Substitutions in a nanobody against a DUF1971 protein

The target is a DUF1971 domain-containing protein from Alphaproteobacteria: MSDPDIQVSRAQPYRSTPIFDENSLPVALRERHDTKPGVWGLIRVLEGRLKLTILDPLYEAILEPDRPGVVIPQQPHFVTPIGAMKMQVDFYKEPPSTEP

The starting nanobody, numbered sequentially like the target: QVQLVESVGGLVQPGDSLRLSCAASGPRFEYYEMAWFRQVPGKEREFVSHISLYGRTSYADSVEGRFTISRDSAKRTVYLQMNTLAPEDTAAYYCAAVFPQLGIPPSERRPVSWGQGTLVTVSS

Co-folded model of the target and the binder:
Amino acid sequence: MSDPDIQVSRAQPYRSTPIFDENSLPVALRERHDTKPGVWGLIRVLEGRLKLTILDPLYEAILEPDRPGVVIPQQPHFVTPIGAMKMQVDFYKEPPSTEP
Amino acid sequence: QVQLVESVGGLVQPGDSLRLSCAASGPRFEYYEMAWFRQVPGKEREFVSHISLYGRTSYADSVEGRFTISRDSAKRTVYLQMNTLAPEDTAAYYCAAVFPQLGIPPSERRPVSWGQGTLVTVSS
């Protein structure tokens, strides 16, 4: 049953990275890494394109300003800029979603 | 890897109901969205239904109102209740796991794991 008294709100991030571009994106994010237990990542592209590679299971996606990437807790992954771009990662303790 | 195993399908008559289940095992299942797809021989696999992490459901136009997807996280199981079956519903049905994806309609989200498929035959 939906919550009739409250519109279902999107989860809110508790922390975000600085905005990075293709030159400032840390090497650590370009290499295999994951998040802490219970921590979701939302990778937002502000300009340009960014490739998200998830390693287990193997999955690739091109991220764009209207197509963010979701990383589930402890999911090994890395990102690779495709030309000039700007991006930011938001961290959540619940699934990032436009729905309940 | 998440592993998915569908229940045995069956041979049914038009108008019958059938319930499929899909048992999931493996890491991080609780973080995946779940979906059902089907494939008629000689055609591409097509979207049937999807359920989000928060329980919101969506359906292909051809099955909406007749099929219901549901999920029991405690039992690590996804169900497809198929009512008012017709010969056109004859297909191999596949359970699928999908990463959450924002900005992409459920019917267009690419699954990362598939069950082996189970045949449902509705006699003509």
């Amino acid at each position: 049953m939906s919550d009739p008294d409250i519109q279902v709100s999107r989860a809110q991030p508790y922390r975000s990275t600085p905005i990075f571009d293709e030159n400032s994106l840390p090497v650590a994010l370009r290499e295999r890494h994951d998040t802490k237990p219970g921590v979701w990542g939302l990778i937002r592209v502000l300009e340009g394109r960014l490739k998200l590679t998830i390693l287990d299971p193997l999955y690739e996606a091109i991220l764009e300003p209207d197509r963010p990437g979701v990383v589930i807790p402890q999911q090994p992954h890395f990102v690779t800029p495709i030309g000039a771009m700007k991006m930011q990662v938001d961290f959540y303790k619940e699934p990032p979603s436009t729905e309940p | 890897q998440v592993q998915l195993v569908e229940s045995v399908g069956g041979l049914v008559q038009p108008g019958d109901s059938l319930r499929l289940s899909c048992a999931a095992s493996g890491p991080r299942f609780e973080y995946y969205e779940m979906a059902w797809f089907r494939q008629v021989p000689g055609k591409e696999r097509e979207f049937v239904s999807h359920i989000s992490l928060y329980g919101r459901t969506s359906y292909a136009d051809s099955v909406e109102g007749r099929f219901t997807i549901s999920r029991d996280s405690a039992k690590r199981t996804v169900y497809l209740q198929m009512n008012t079956l017709a010969p056109e519903d004859t297909a191999a049905y596949y359970c699928a796991a999908v990463f959450p994806q924002l900005g992409i309609p459920p019917s267009e989200r690419r699954p990362v794991s598939w069950g082996q498929g189970t045949l449902v035959t509705v006699s003509s």

Every structure and change in binding described here is a computational prediction rather than an observation.

Q: In the nanobody's CDR1, Y32 rests against target I72. What does Y32→G do?

A: The mutant ranks worse. Glycine makes no lasting contact and the pose shifts, suggesting that the ring helps seat the nanobody.

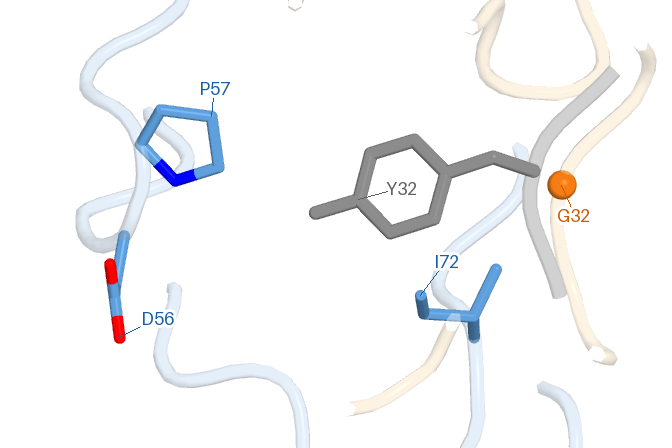
Y32→G near target I72, with the old side chain gray, the new residue orange and the target blue. These views use one predicted model apiece and draw its polar contacts as dashes; the text goes by what most predictions agree on, which may be fewer bonds.

Q: F99 in CDR3 lies against target I54, P57, Y59 and Q75. How does F99→N fare?

A: It ranks better and becomes the current lead. Asparagine hydrogen-bonds to target Q75 and the V70 backbone and touches I72, while nanobody P100 gains contact with target V70. Satisfying these polar groups apparently outweighs the ring's packing.

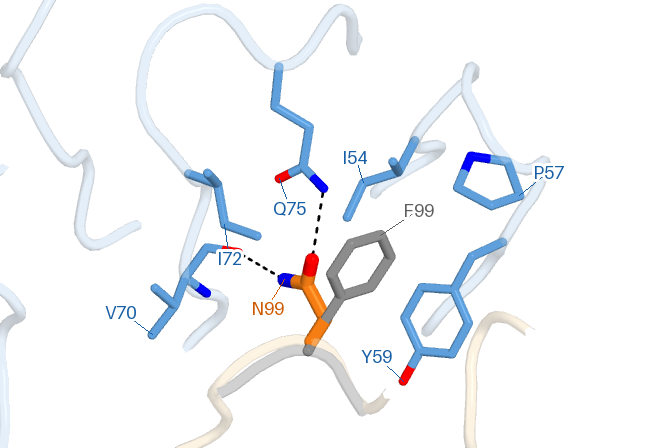
F99→N among target I54, V70, I72 and Q75.

Q: In CDR2, L53 touches target W40 and P95, and R56 forms a salt bridge with target D5. What about L53→V with R56→Y?

A: The pair is predicted to be neutral and is not kept. Valine retains both contacts, while tyrosine only brushes target I6, Q7 and V8. The salt bridge may contribute little.

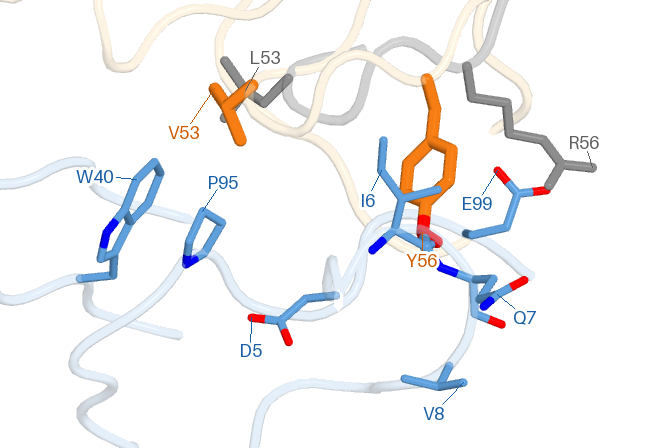
L53→V and R56→Y near target W40, P95 and D5.

Q: R28 in CDR1 pairs with target D56 and touches I72, Y54 in CDR2 packs and hydrogen-bonds with target P95, and L102 in CDR3 meets target L42, P96 and S97. What follows from R28→S, Y54→F and L102→R?

A: This mutant comes out far behind in the prediction. S28 loses contact, F54 packs without the hydrogen bond, and R102 touches target L42 and bonds to the S97 backbone. The lost salt bridge is a plausible cause, though not an isolated one.

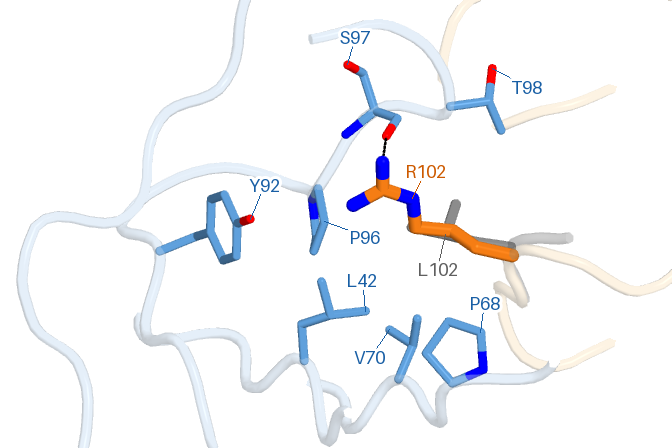
L102→R near target L42, P96 and S97.

Q: V112 in CDR3 sits on target P57 and Y59. What does V112→I change?

A: It is predicted to be beneficial and joins the current lead. Isoleucine keeps both contacts and also reaches target I54, so its extra carbon probably fills out this hydrophobic patch.

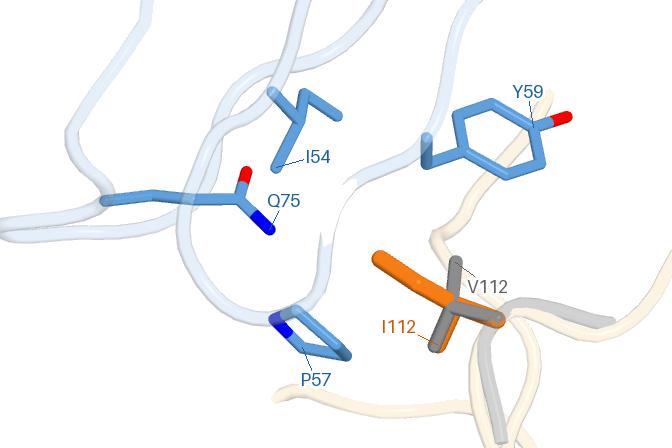
V112→I against target I54, P57 and Y59.

Q: R28 holds target D56, I72 and Q75, R110 in CDR3 lies on target Y59 and bonds to the E60 backbone, and I112 covers its patch. What happens with R28→T, R110→S and I112→Y?

A: The mutant ranks far worse. T28 makes no stable contact, S110 keeps only target Y59, and Y112 trades target I54 and Y59 for a hydrogen bond to Q75. Any of these losses could contribute.

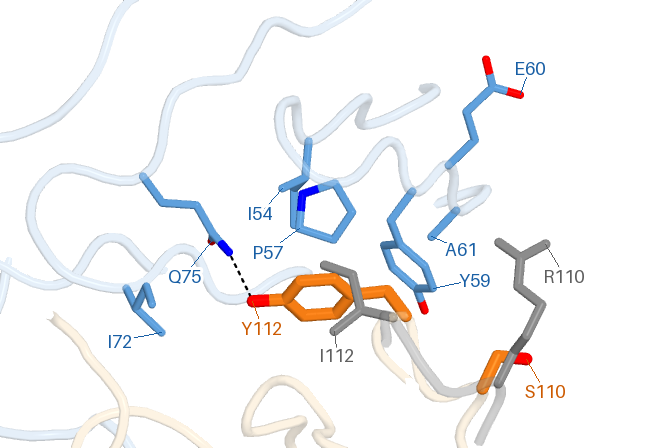
R110→S and I112→Y near target I54, P57, Y59 and E60.

Q: In the current lead, L102 only grazes target L42, P68, V70 and P96. What about L102→W?

A: It is predicted to be deleterious. Tryptophan lies against target L42, P68, P96, S97 and T98, so the contacts do not explain the result. Covering more surface is no guarantee of improvement.

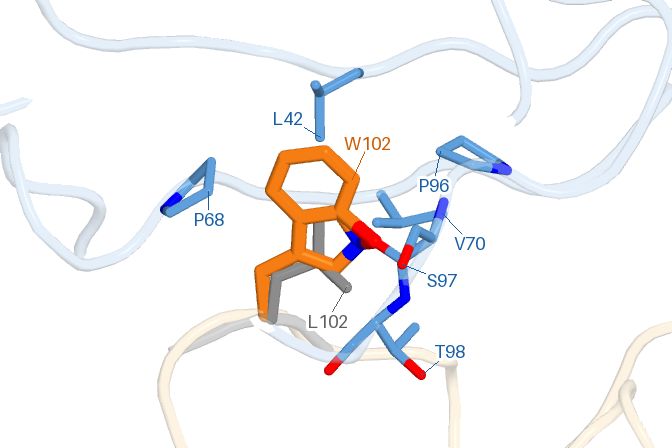
L102→W among target L42, P68, P96, S97 and T98.

Q: Y54 touches target P95, G103 in CDR3 skims target D66, and I112 meets target I54, P57 and Y59. How do Y54→G, G103→S and I112→N fare?

A: Together they rank worse. G54 loses contact, S103 only brushes target D66 and P68, and N112 retains just target Y59. A polar amide probably suits that hydrophobic patch poorly, though the other substitutions may share the cost.

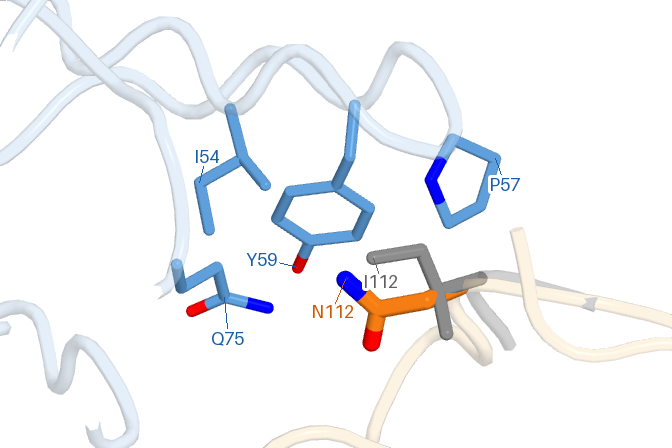
I112→N near target I54, P57 and Y59.

Q: N99 bonds to target V70 and Q75, and nanobody P100 rests on target V70 and I72. What do N99→W and P100→N do?

A: They are predicted to be very harmful. W99 packs against target I54, P57 and Y59, as phenylalanine did, but forfeits both hydrogen bonds, and N100 hardly reaches the target. Losing proline may also loosen the loop.

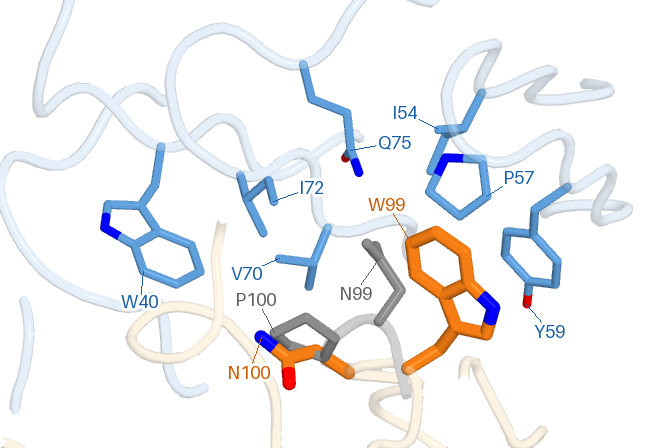
N99→W and P100→N near target Y59, V70, I72 and Q75.

Q: Y31 in CDR1 lies against target W40, I72 and P73, L53 touches target W40 and P95, and G103 skims target D66. What comes of Y31→R, L53→F and G103→L?

A: The mutant ranks far worse, and its binding position cannot be reliably predicted. A charge on the hydrophobic W40 patch could be responsible, but there are no trustworthy contacts to judge from.

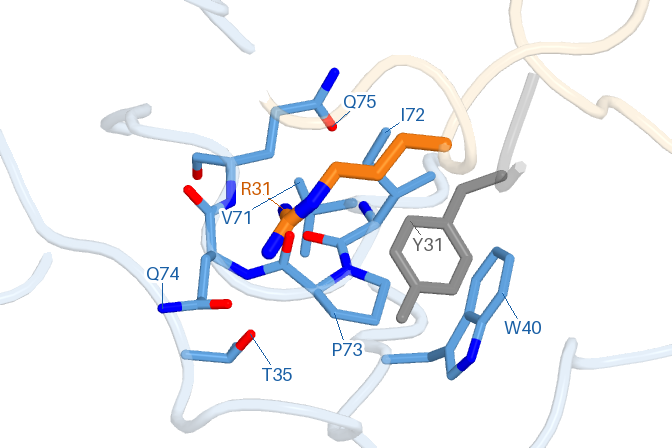
Y31→R, overlaid on the earlier design's pose, near target W40, I72 and P73.

Q: Y54 touches target P95, while S113 in CDR3 grazes target P57. What about Y54→R with S113→K?

A: The pair comes out ahead in the prediction, and both enter the current lead. R54 reaches target E99 and P100, bonding to the latter's backbone, and K113 settles against target P57. Positive charge may suit these acidic surroundings, but neither substitution is tested alone.

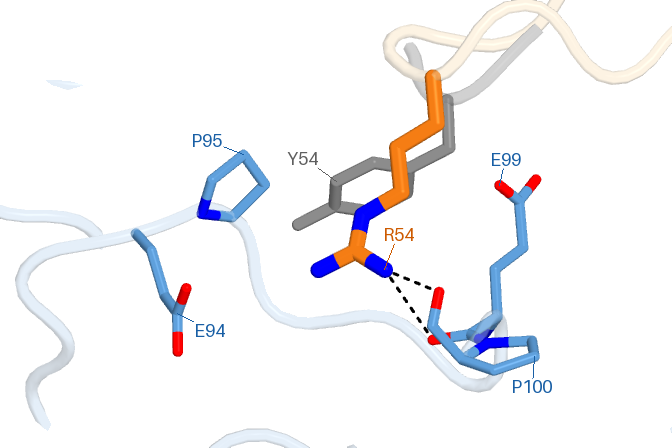
Y54→R near target P95, E99 and P100.

Q: Y31 covers target W40, I72 and P73, and N99 bonds to target V70 and Q75. How do Y31→M and N99→S fare?

A: They are predicted to be strongly deleterious. Methionine keeps the same partners, whereas serine loses both hydrogen bonds. Serine is probably too short, although removing the ring at 31 may also matter.

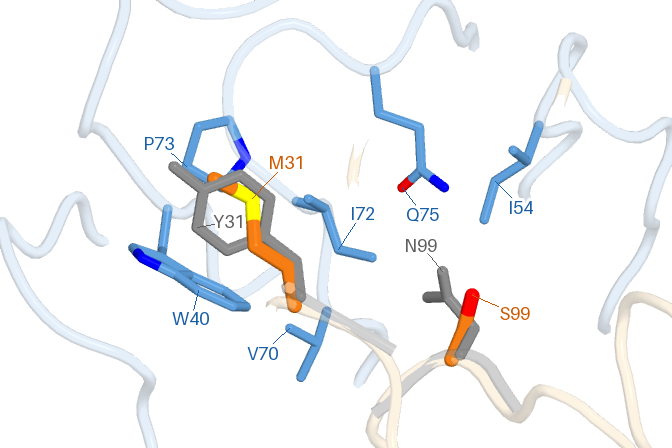
Y31→M and N99→S near target W40, V70, I72 and Q75.

Q: R110 holds target Y59 and E60, and K113 touches target P57. What follows from R110→I and K113→W?

A: The mutant falls far behind in the prediction. I110 loses the hydrogen bond and scarcely meets target Y59. W113 touches target D56 and P57, but nanobody Q1 and R28 lose backbone hydrogen bonds with D56, perhaps through crowding.

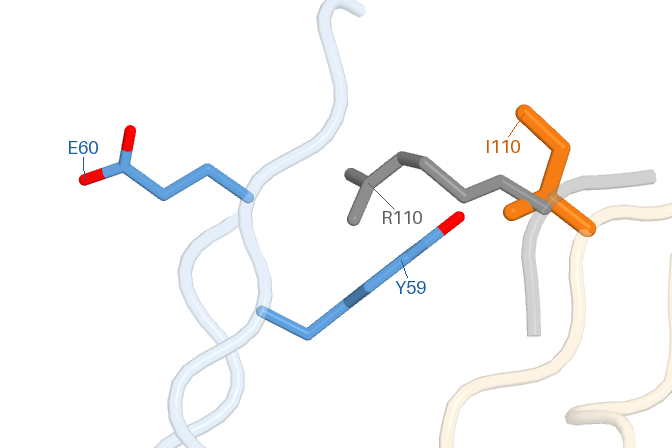
R110→I beside target Y59 and E60.

Q: Y31 sits on target W40, I72 and P73, G103 now has no stable partner, and I104 in CDR3 touches target R67. What do Y31→F, G103→Y and I104→V do?

A: They are predicted to be helpful, and the current lead takes all three. F31 keeps the same partners, Y103 adds packing with target P68 and T98, and V104 only brushes target R67. The new ring may explain the gain, which comes despite R54 losing its contact with target E99 and its hydrogen bond.

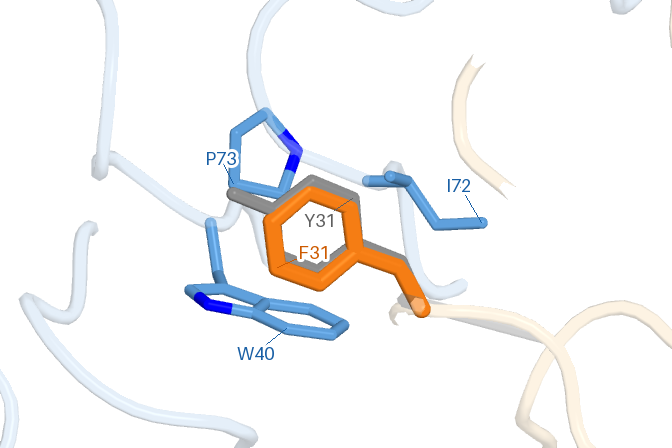
Y31→F against target W40, I72 and P73.

Q: P27 in CDR1 only grazes target D56. What does P27→I do?

A: It ranks worse. Isoleucine finds no lasting partner, and Q1 in the nanobody's framework lets go of target D56 and P57. Proline may help by shaping this corner of the nanobody.

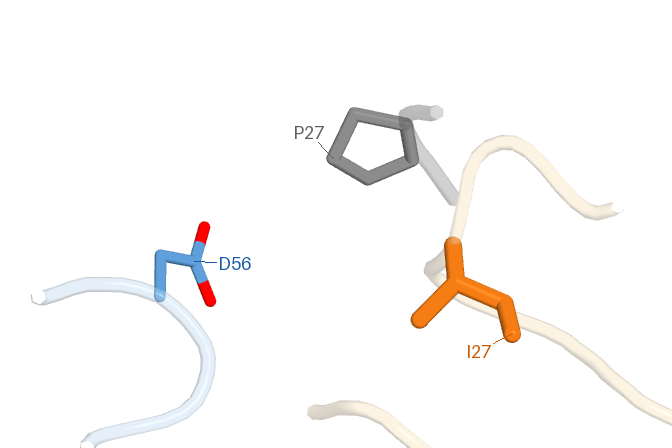
P27→I near target D56.

Q: P111 in CDR3 skims target Y59, and K113 touches target P57. What about P111→F with K113→Y?

A: The pair is predicted to be very harmful. F111 makes no stable contact. Y113 keeps target P57 and bonds to the D56 backbone, but Q1 and R28 lose their backbone hydrogen bonds with D56, as they did with W113. Crowding again seems plausible, as does a loop altered by losing proline.

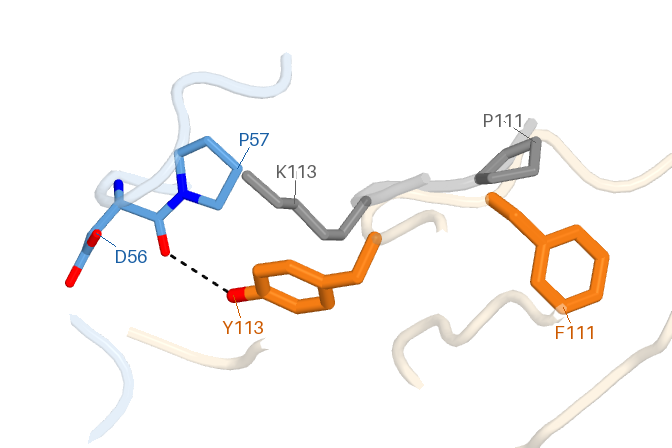
P111→F and K113→Y near target D56 and P57.

Q: I112 meets target I54, P57 and Y59. How does I112→W fare?

A: It ranks far worse. Tryptophan keeps target P57 and Y59 but loses I54, and is probably too bulky. N99 loses its bond to target V70, Q1 releases target D56, and nanobody E33 comes near the like-charged target E99.

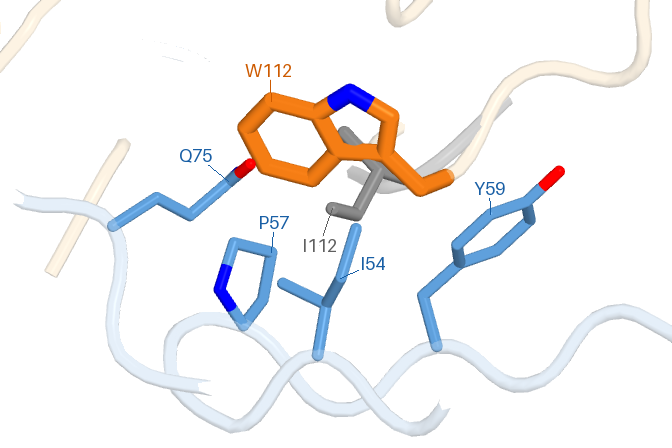
I112→W near target I54, P57 and Y59.

The best design overall carries Y31→F, Y54→R, F99→N, G103→Y, I104→V, V112→I and S113→K. It ranks far better than the start, and its interface is predicted with confidence.

Its sequence is: QVQLVESVGGLVQPGDSLRLSCAASGPRFEFYEMAWFRQVPGKEREFVSHISLRGRTSYADSVEGRFTISRDSAKRTVYLQMNTLAPEDTAAYYCAAVNPQLYVPPSERRPIKWGQGTLVTVSS

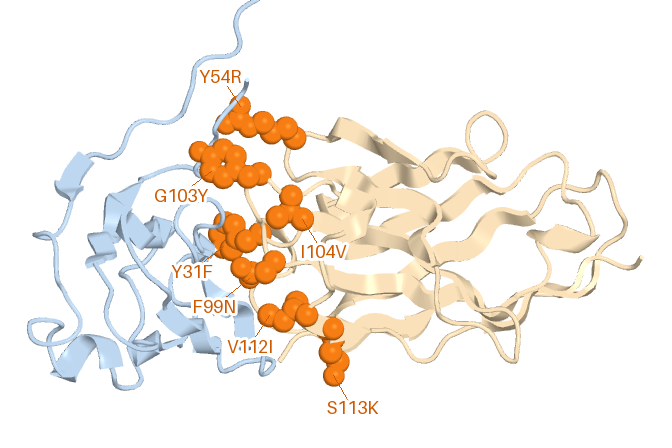
The final complex, with the target pale blue, the nanobody pale orange and changed side chains as orange spheres.

The predictions most clearly favor asparagine at nanobody position 99, bonding to target V70 and Q75, and isoleucine at 112, fitted to target I54, P57 and Y59. They also favor keeping rings at 31 and 32 and proline at 100 around target I72. With less certainty, they support arginines at 28 and 110 for target D56 and the E60 backbone, a hydrophobic side chain at 53 for target W40, and tyrosine at 103 for target P68 and T98. R54 and K113 are supported only as a pair.

The predictions disfavor tryptophan at 102 or 112 and replacing P27. Mutants with large rings at 113 or with other residues in place of N99 also rank worse, especially where new contacts come at the expense of the hydrogen bonds around target D56 and V70.